The target is the GntR-type helix-turn-helix domain of YdhC, an uncharacterized transcriptional regulator from Bacillus subtilis: TPYYLQFYNQLKKMIFNGTFKPGERINETQLAKSFGVSRSPIREAMRLLEKDGLLKADDRNGFSITSL

The starting design is an 85-residue minibinder: MSEEELEELEEEELMRRAAKAVKIAEKGSSPTTIILTALFFAIIIQNMKNPPKLERRFENLVRKAGSKAARELLKAFRNIVKAMQ

Here is the predicted structure of the unmutated complex.
């Protein structure tokens, strides 16, 4: 199973089980900085979650959790 | 890191990146960023040869940092690993 799909599945579960509240912001750039690379499977996973409607891109190069 | 880079990641490089992640968290990462960082390491470790060994190494490295941010990272990591079992 590719890493991006593992990240996608786990992050999706965490959104649904309330680990992240609606409106919480994810700073994609800060996350990449924390791990030391500019590209990563978690970034791809977040783009997939946006496509699903579970994350919403904002005007500051980040994502926020949408309500279901 | 790309899918290919993660598949080839060695234990010592993982630990070096963990130390860097702790330092970045100490500079003011949000609680959400800390949780996502913990998720990232939990998944990578689960895909390596000896996950229990690497889990213990990661936890020890983070615990030794001793900061509030490191304690938050450790807590998130432990919760995620437990939930993955």
């Amino acid at each position: 199973t590719p890493y991006y799909l593992q990240f996608y599945n786990q992050l999706k579960k965490m959104i649904f089980n309330g680990t992240f509240k609606p409106g919480e912001r994810i700073n994609e750039t800060q996350l990449a900085k924390s791990f030391g690379v500019s590209r990563s499977p978690i970034r791809e996973a977040m783009r997939l979650l946006e496509k699903d409607g579970l994350l919403k891109a904002d005007d500051r190069n980040g994502f926020s959790i949408t309500s279901l | 890191m790309s899918e290919e880079e993660l598949e080839e990641l060695e234990e010592e490089e993982l630990m070096r990146r963990a130390a860097k992640a702790v330092k970045i968290a100490e500079k003011g990462s949000s609680p959400t960023t800390i949780i996502l960082t913990a998720l990232f390491f939990a998944i990578i470790i689960q895909n390596m040869k000896n996950p229990p060994k690497l889990e213990r190494r990661f936890e020890n490295l983070v615990r030794k940092a001793g900061s509030k941010a490191a304690r938050e990272l450790l807590k998130a990591f432990r919760n995620i690993v437990k939930a993955m079992q």

The site is a largely helical, hydrophobic patch formed by the target's Y3, F7, L11, M14, F20, I26, L31 and F35, with polar Q6, Q10, Q30 and S34 alongside. The binder lays helix 2 across it, while helices 1 and 4 add further contacts. All structures and outcomes here are computed rather than measured, with each mutation's effect inferred from the modelled interface.

What is your best estimate: does A25H/S29A/F40L/A83M strengthen, weaken or preserve the starting design's binding? It strengthens it slightly, by this prediction, and all four mutations carry forward. Binder H25 gains a hydrogen bond to target S34, and binder M83 reaches target M14, where neither alanine made a lasting contact. Binder L40 keeps the phenylalanine's partners, target F7 and F35, and adds I42. Binder position 29 still only grazes target Q30. Because the mutations arrive together, none can claim the gain alone.

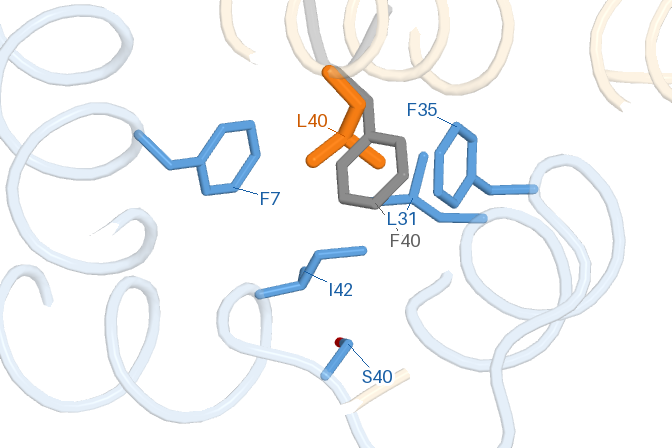
F40L is shown with target F7, L31, F35, S40 and I42, with the old side chain gray, the new one orange and the target's residues blue. Each close-up shows one of several predicted models, with close polar atoms joined by dashes; a bond that most other predictions lack is treated as absent in the text.

True or false: compared with the best design so far, does M1Q/G28Y change binding very little? True, as predicted, and neither mutation is kept. Binder Q1 loses the methionine's contact with target V37 and its backbone hydrogen bond to R39, but binder S2 now bonds to that backbone, which may compensate. Binder position 28 bonds to target Q30 through its own backbone, as either glycine or tyrosine.

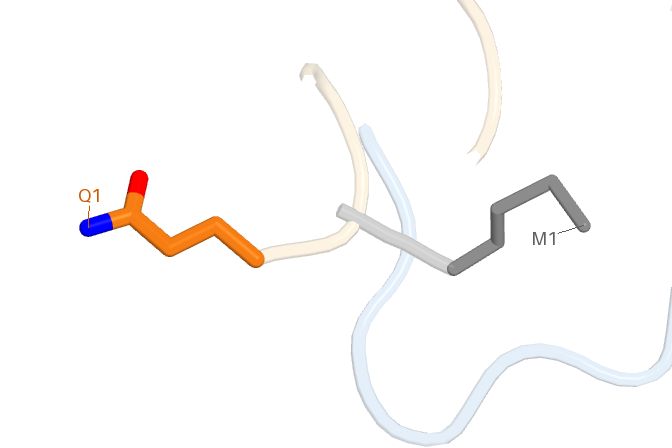
M1Q is shown with the old binder laid onto the new pose and no target residue near enough to draw.

Could Q46M/I80A give the binder a tighter hold on the target? No, the predicted hold stays similar, and the pair is set aside. Binder position 46 has no stable partner before or after. Shortening binder I80 nearly removes its contact with target M14, but binder I35 now meets that methionine, perhaps making up the difference.

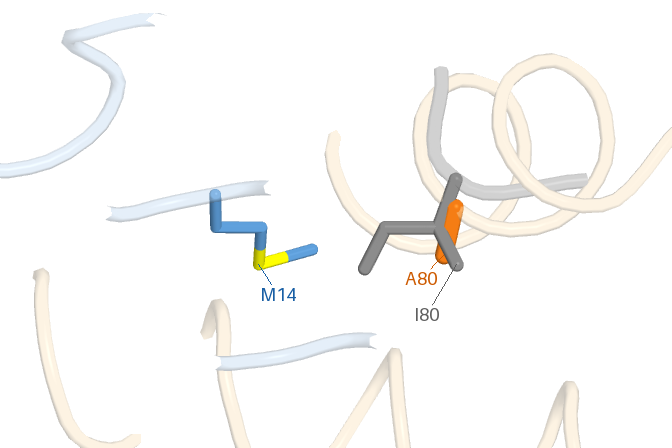
I80A is shown beside target M14.

Assuming the E3Y/N47I variant were built, would it beat the best design so far? Probably not; it is predicted to fall far short and is dropped. Binder E3 rests against target P2, Y3 and P41 and hydrogen-bonds to the backbone of Y3 and Y4, whereas the tyrosine keeps only the P2 contact. Binder N47 touches target Y3 and bonds to Q6, which isoleucine merely brushes. Losing these polar links may outweigh any relief from removing a negative charge near target E44, though the two mutations' effects cannot be separated.

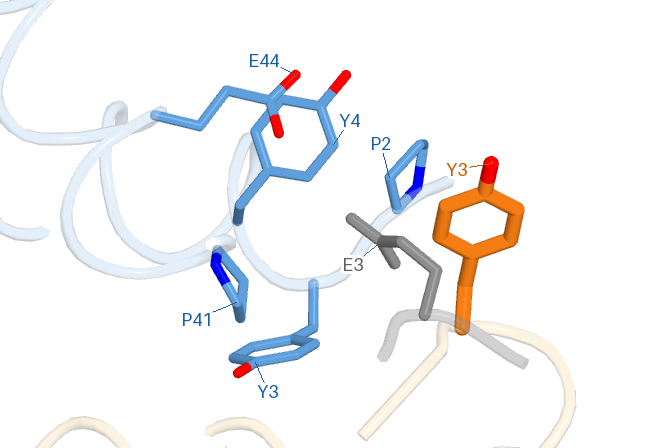
E3Y is shown with target P2, Y3, Y4, P41 and E44.

Would you expect A29S to strengthen, weaken or preserve binding? It preserves it, by this estimate, and alanine stays. This step restores the starting serine in a binder loop, where it skims target Q30 and S34, much as alanine skims Q30. With either small residue so lightly engaged, S29A probably contributed little to the first step's gain.

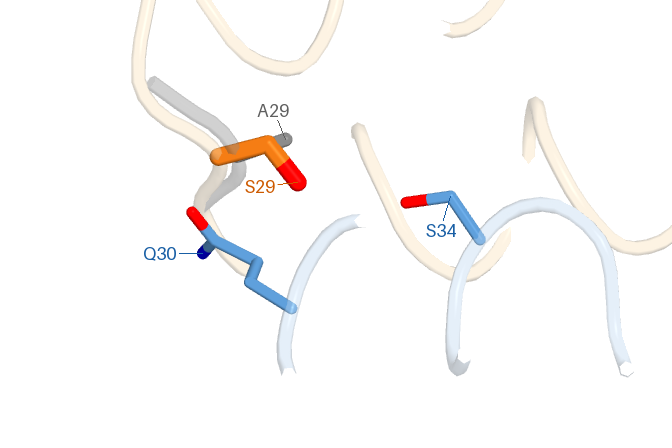
A29S is shown near target Q30 and S34.

Is it true or false that H25T leaves binding almost unchanged? True, according to the prediction, so histidine remains. Threonine at this position in binder helix 1 gives up the hydrogen bond to target S34, while contacts near the binder's N-terminus rearrange. That bond seems dispensable, as polar contacts at an interface's edge often are when water can take their place.

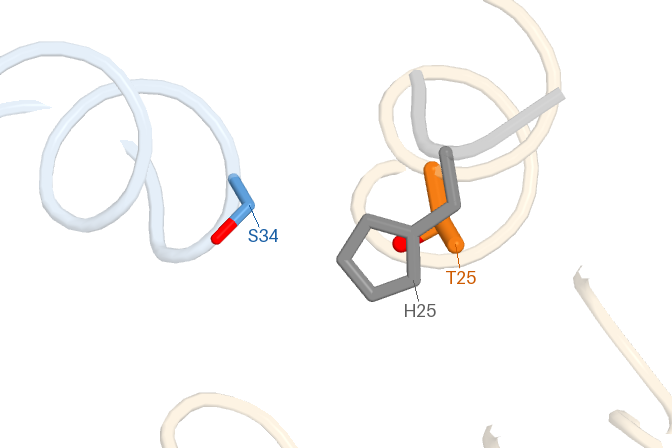
H25T is shown beside target S34.

Could I44A/Q46M tighten the binder's hold? Yes, the modelled hold is tighter, and both mutations join the best design so far. Binder A44 keeps the isoleucine's contact with target F35 but lets go of Y3. Binder L40 now reaches that tyrosine, and binder T37 settles against target S34, while binder M46 stays disengaged. A smaller residue at 44 may let helix 2 seat better, although I44A is not tested alone.

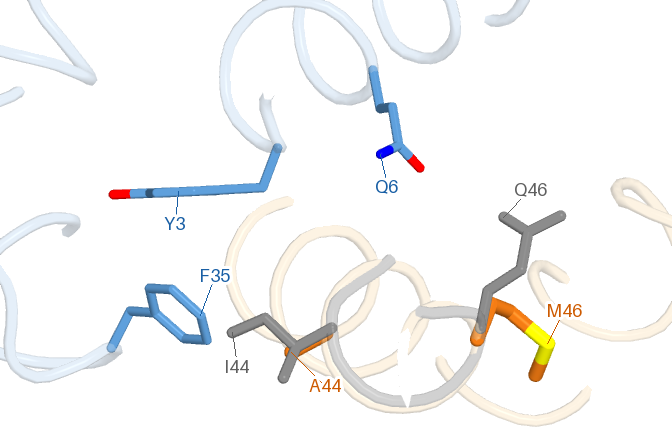
I44A and Q46M are shown with target Y3, Q6 and F35.

If H25I/P31K/M46H/P52K were made, would it outdo the best design so far? Probably not; it is expected to fall slightly short and is not kept. Binder I25 trades the hydrogen bond to target S34 for a glancing touch, and binder H46 just reaches target Q6. Binder positions 31 and 52 engage the target neither as prolines nor as lysines. These modest contact changes do not single out a cause.

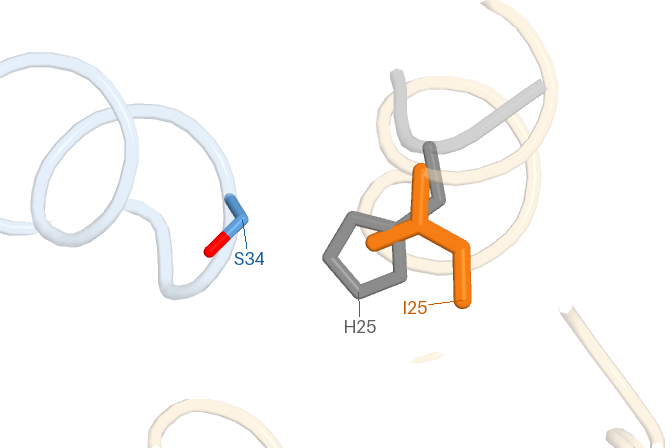
H25I is shown beside target S34.

By your estimate, does T32Q/N47R strengthen, weaken or preserve binding? It preserves predicted binding, and neither mutation is adopted. Binder Q32 keeps the threonine's contact with target F20 and adds E24. Binder R47 retains the hydrogen bond to target Q6, leans on Y3 and bonds to the backbone of T1. Meanwhile, binder L39 loses target M14. That loss, or the cost of ordering longer, flexible side chains, may cancel the additions.

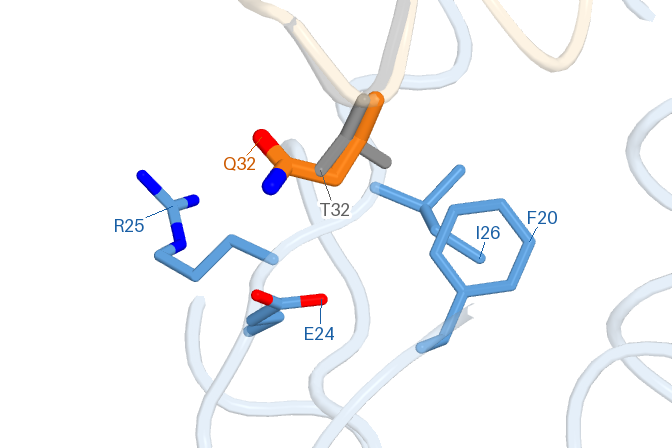
T32Q is shown with target F20, E24, R25 and I26.

H25A/L40P makes very little difference to binding: true or false? False; predicted binding deteriorates sharply, and the pair is discarded. Binder L40 nestles among target Y3, F7, L31 and F35, while proline meets only F35 and I42. Proline also lacks the backbone NH that a helix needs, so it may distort helix 2. Binder A25 loses the bond to target S34, but H25T lost it without evident cost, making proline the likelier cause.

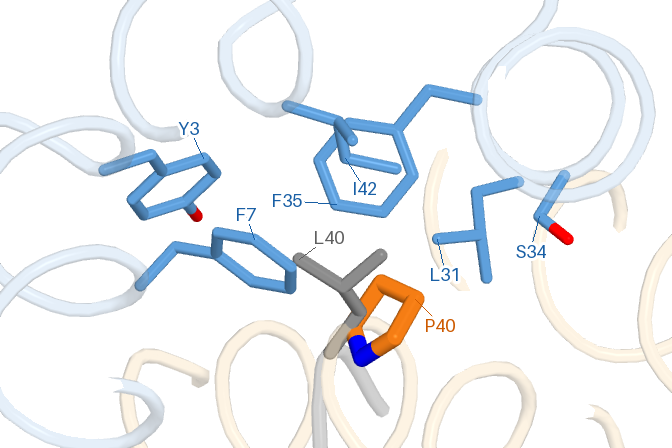
L40P is shown among target Y3, F7, L31, S34, F35 and I42.

Might L40I/F41M give the binder a firmer grip? No, the computed grip is far looser, so both mutations are left behind. Binder I40 touches target F7, F35 and I42 but misses the leucine's partners Y3 and L31. Binder M41 still meets target F35, as phenylalanine did. Isoleucine branches closer to the backbone than leucine and may fit this patch poorly, though losing the aromatic ring at binder position 41 could also matter.

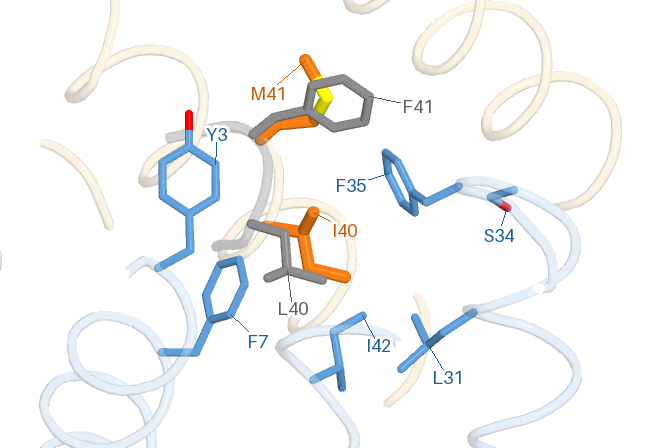
L40I and F41M are shown with target Y3, F7, L31, S34, F35 and I42.

Would an R78K variant, once built, bind better than the best design so far? Probably not; the two are predicted to be even, and arginine stays. This position in binder helix 4 makes no sustained contact with the target in either form, and the swap conserves the positive charge.

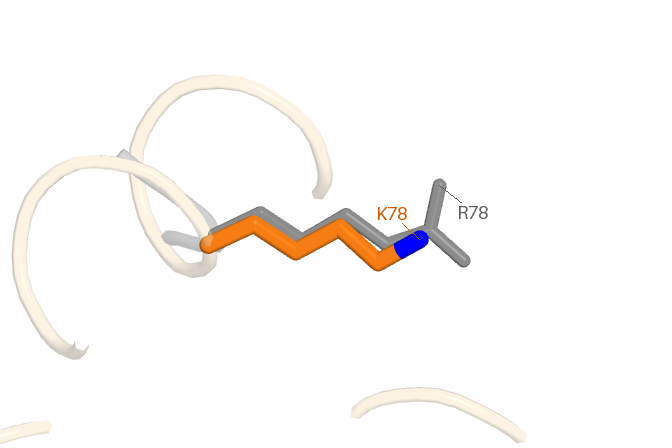
R78K is shown with no target residue close enough to draw.

Which would you guess for H25I/M46H/P51A/I80A: stronger, weaker or preserved binding? Preserved, by this estimate, and none of the set carries forward. Binder I25 cannot supply the histidine's hydrogen bond to target S34, though binder T37 now bonds there. Binder A80 retreats from target M14 as binder I35 picks up target M14 and T19. These exchanges may balance, and binder positions 46 and 51 remain without steady partners.

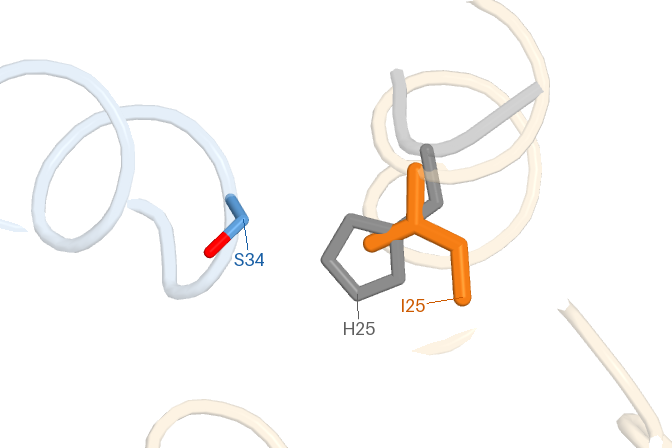
H25I, one mutation of this set, is shown with target S34.

True or false: does H25I/I80A bind much like the best design so far? True, in the prediction, and the pair is not retained. Binder positions 25 and 80 lose their respective contacts with target S34 and M14. Again binder T37 bonds to target S34 and binder I35 covers target M14 and T19, suggesting that other residues can fill in for both.

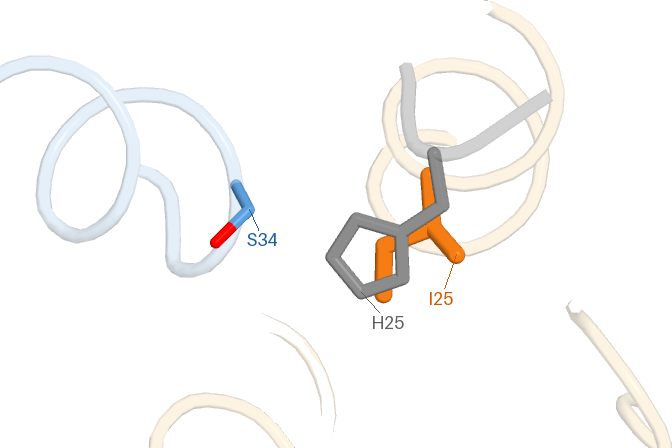
H25I is shown next to target S34.

Could L36I/I43N make the binder hold on more tightly? No, the predicted hold is looser, and the original residues stay. Binder I36 retains the leucine's partners, target F7, L11, F20, I26 and L31. Binder I43 sits snugly against target Q6 and F7, whereas asparagine only grazes them and Q10. Binder L40 also loses target Y3 and L31. A polar amide plausibly covers target F7 poorly, but the altered branching at binder position 36 may share the blame.

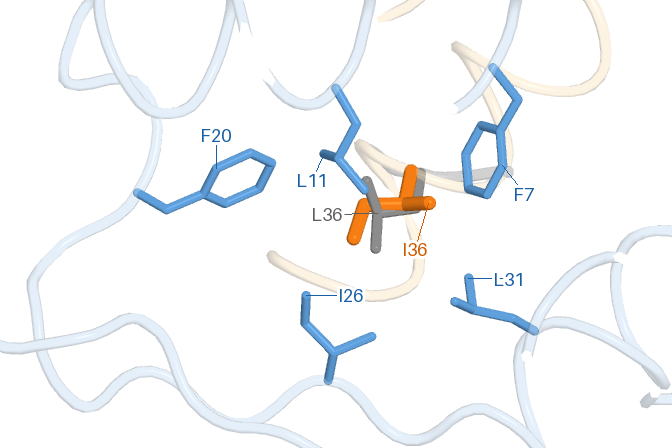
L36I is shown among target F7, L11, F20, I26 and L31.

Suppose I80A were built on its own: would it beat the best design so far? Most likely, yes, by a slight predicted margin, and it carries forward. Alanine largely withdraws from target M14, while binder I35 gains target M14 and T19 and binder M83 gains target Q10. Trimming helix 4 may give those residues room to settle. Earlier combinations containing I80A came out even, so this small benefit may be easily masked.

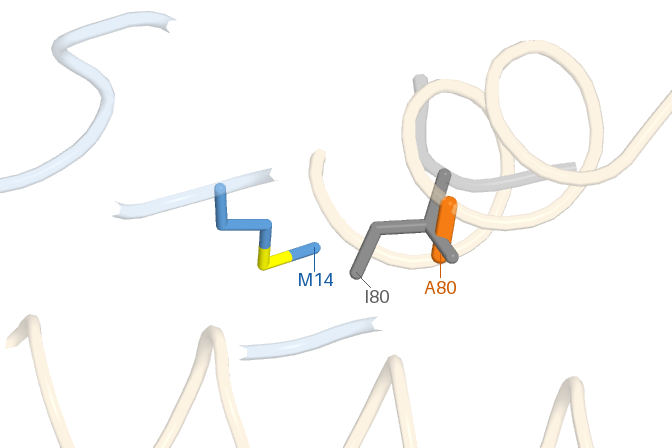
I80A is shown with target M14.

What would you estimate for L9E: does it strengthen, weaken or preserve binding? It preserves it, as computed, and leucine is retained. Neither residue at this position in binder helix 1 has a regular partner on the target, which probably explains why even a new negative charge makes little difference.

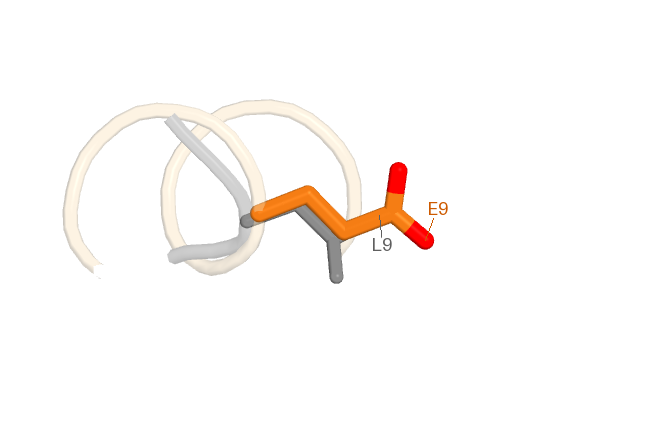
L9E is shown with no target residue within drawing range.

Is it true or false that L40V hardly alters binding? False; modelled binding deteriorates greatly, and leucine stays. Binder V40 still touches target F7 and F35 and makes a backbone hydrogen bond to Y3, but loses the leucine's packing against Y3 and L31. Binder R17 and H25 also lose their hydrogen bonds to the target. This step isolates position 40. Valine, isoleucine, proline and the starting phenylalanine all lack leucine's eventual contact with target L31, suggesting that shape matters beyond hydrophobicity.

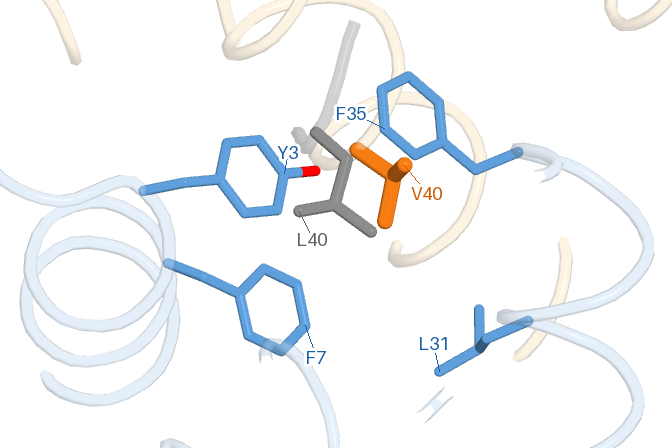
L40V is shown with target Y3, F7, L31 and F35.

Could M83Y secure a tighter hold on the target? No, the expected hold stays similar, and methionine remains. Binder M83 lies against target Q10 and M14. Tyrosine instead rests on target K13 and M14 and hydrogen-bonds to their backbones and to N17. However, binder I35 loses target M14 and T19, and binder L39 loses target L11, so the new bonds may be offset by poorer packing along helix 2.

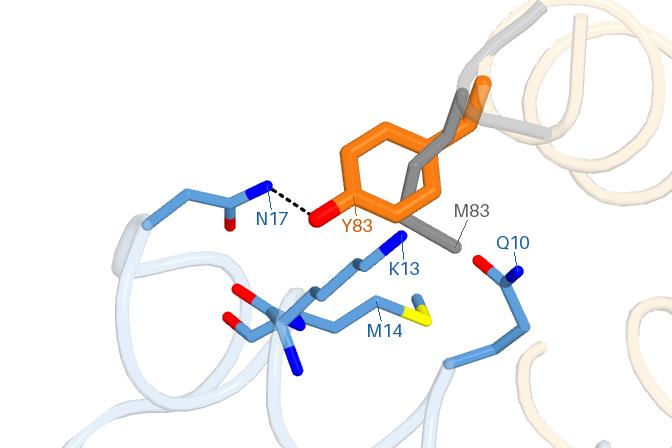
M83Y is shown with target Q10, K13, M14 and N17.

The best design overall carries A25H/S29A/F40L/I44A/Q46M/I80A/A83M, has a confidently modelled interface and is predicted to bind far better than the start: MSEEELEELEEEELMRRAAKAVKIHEKGASPTTIILTALLFAIAIMNMKNPPKLERRFENLVRKAGSKAARELLKAFRNAVKMMQ

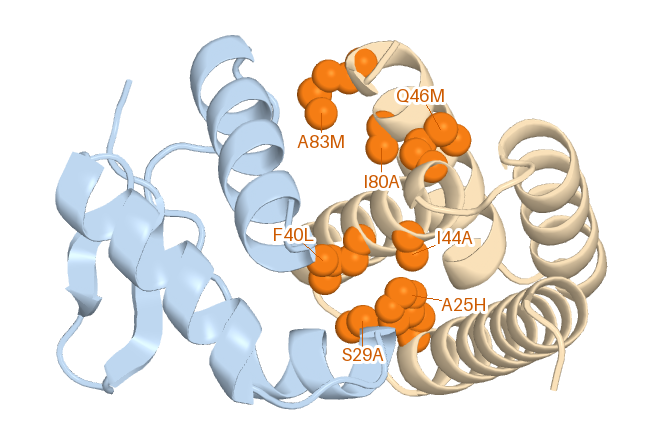
The whole final complex is shown with the target pale blue, the binder pale orange and the side chains that differ from the start as orange spheres.

For this target, the predictions favor a closely fitted hydrophobic face on binder helix 2. The clearest preference is leucine at binder position 40, spanning target Y3, F7, L31 and F35. Binder I35, L36, L39 and I43 extend the nonpolar cover over target F7, L11, M14, F20 and I26, and binder F41 meets target F35. Alanine is favored at binder position 44, as tested alongside M46, and slightly at 80. Binder position 47 appears to suit a polar side chain that can bond to target Q6, while binder position 83 accepts methionine or tyrosine against target M14. Binder positions 9, 25, 29 and 78 tolerate the single mutations tried.

The predictions argue against valine at binder position 40 and, on evidence from combined mutations, against proline or isoleucine there. They also disfavor L36I/I43N, which puts a polar residue in the hydrophobic face, and E3Y/N47I, which strips hydrogen bonds from its edge. They favor keeping the central helix well seated over adding contacts around the rim.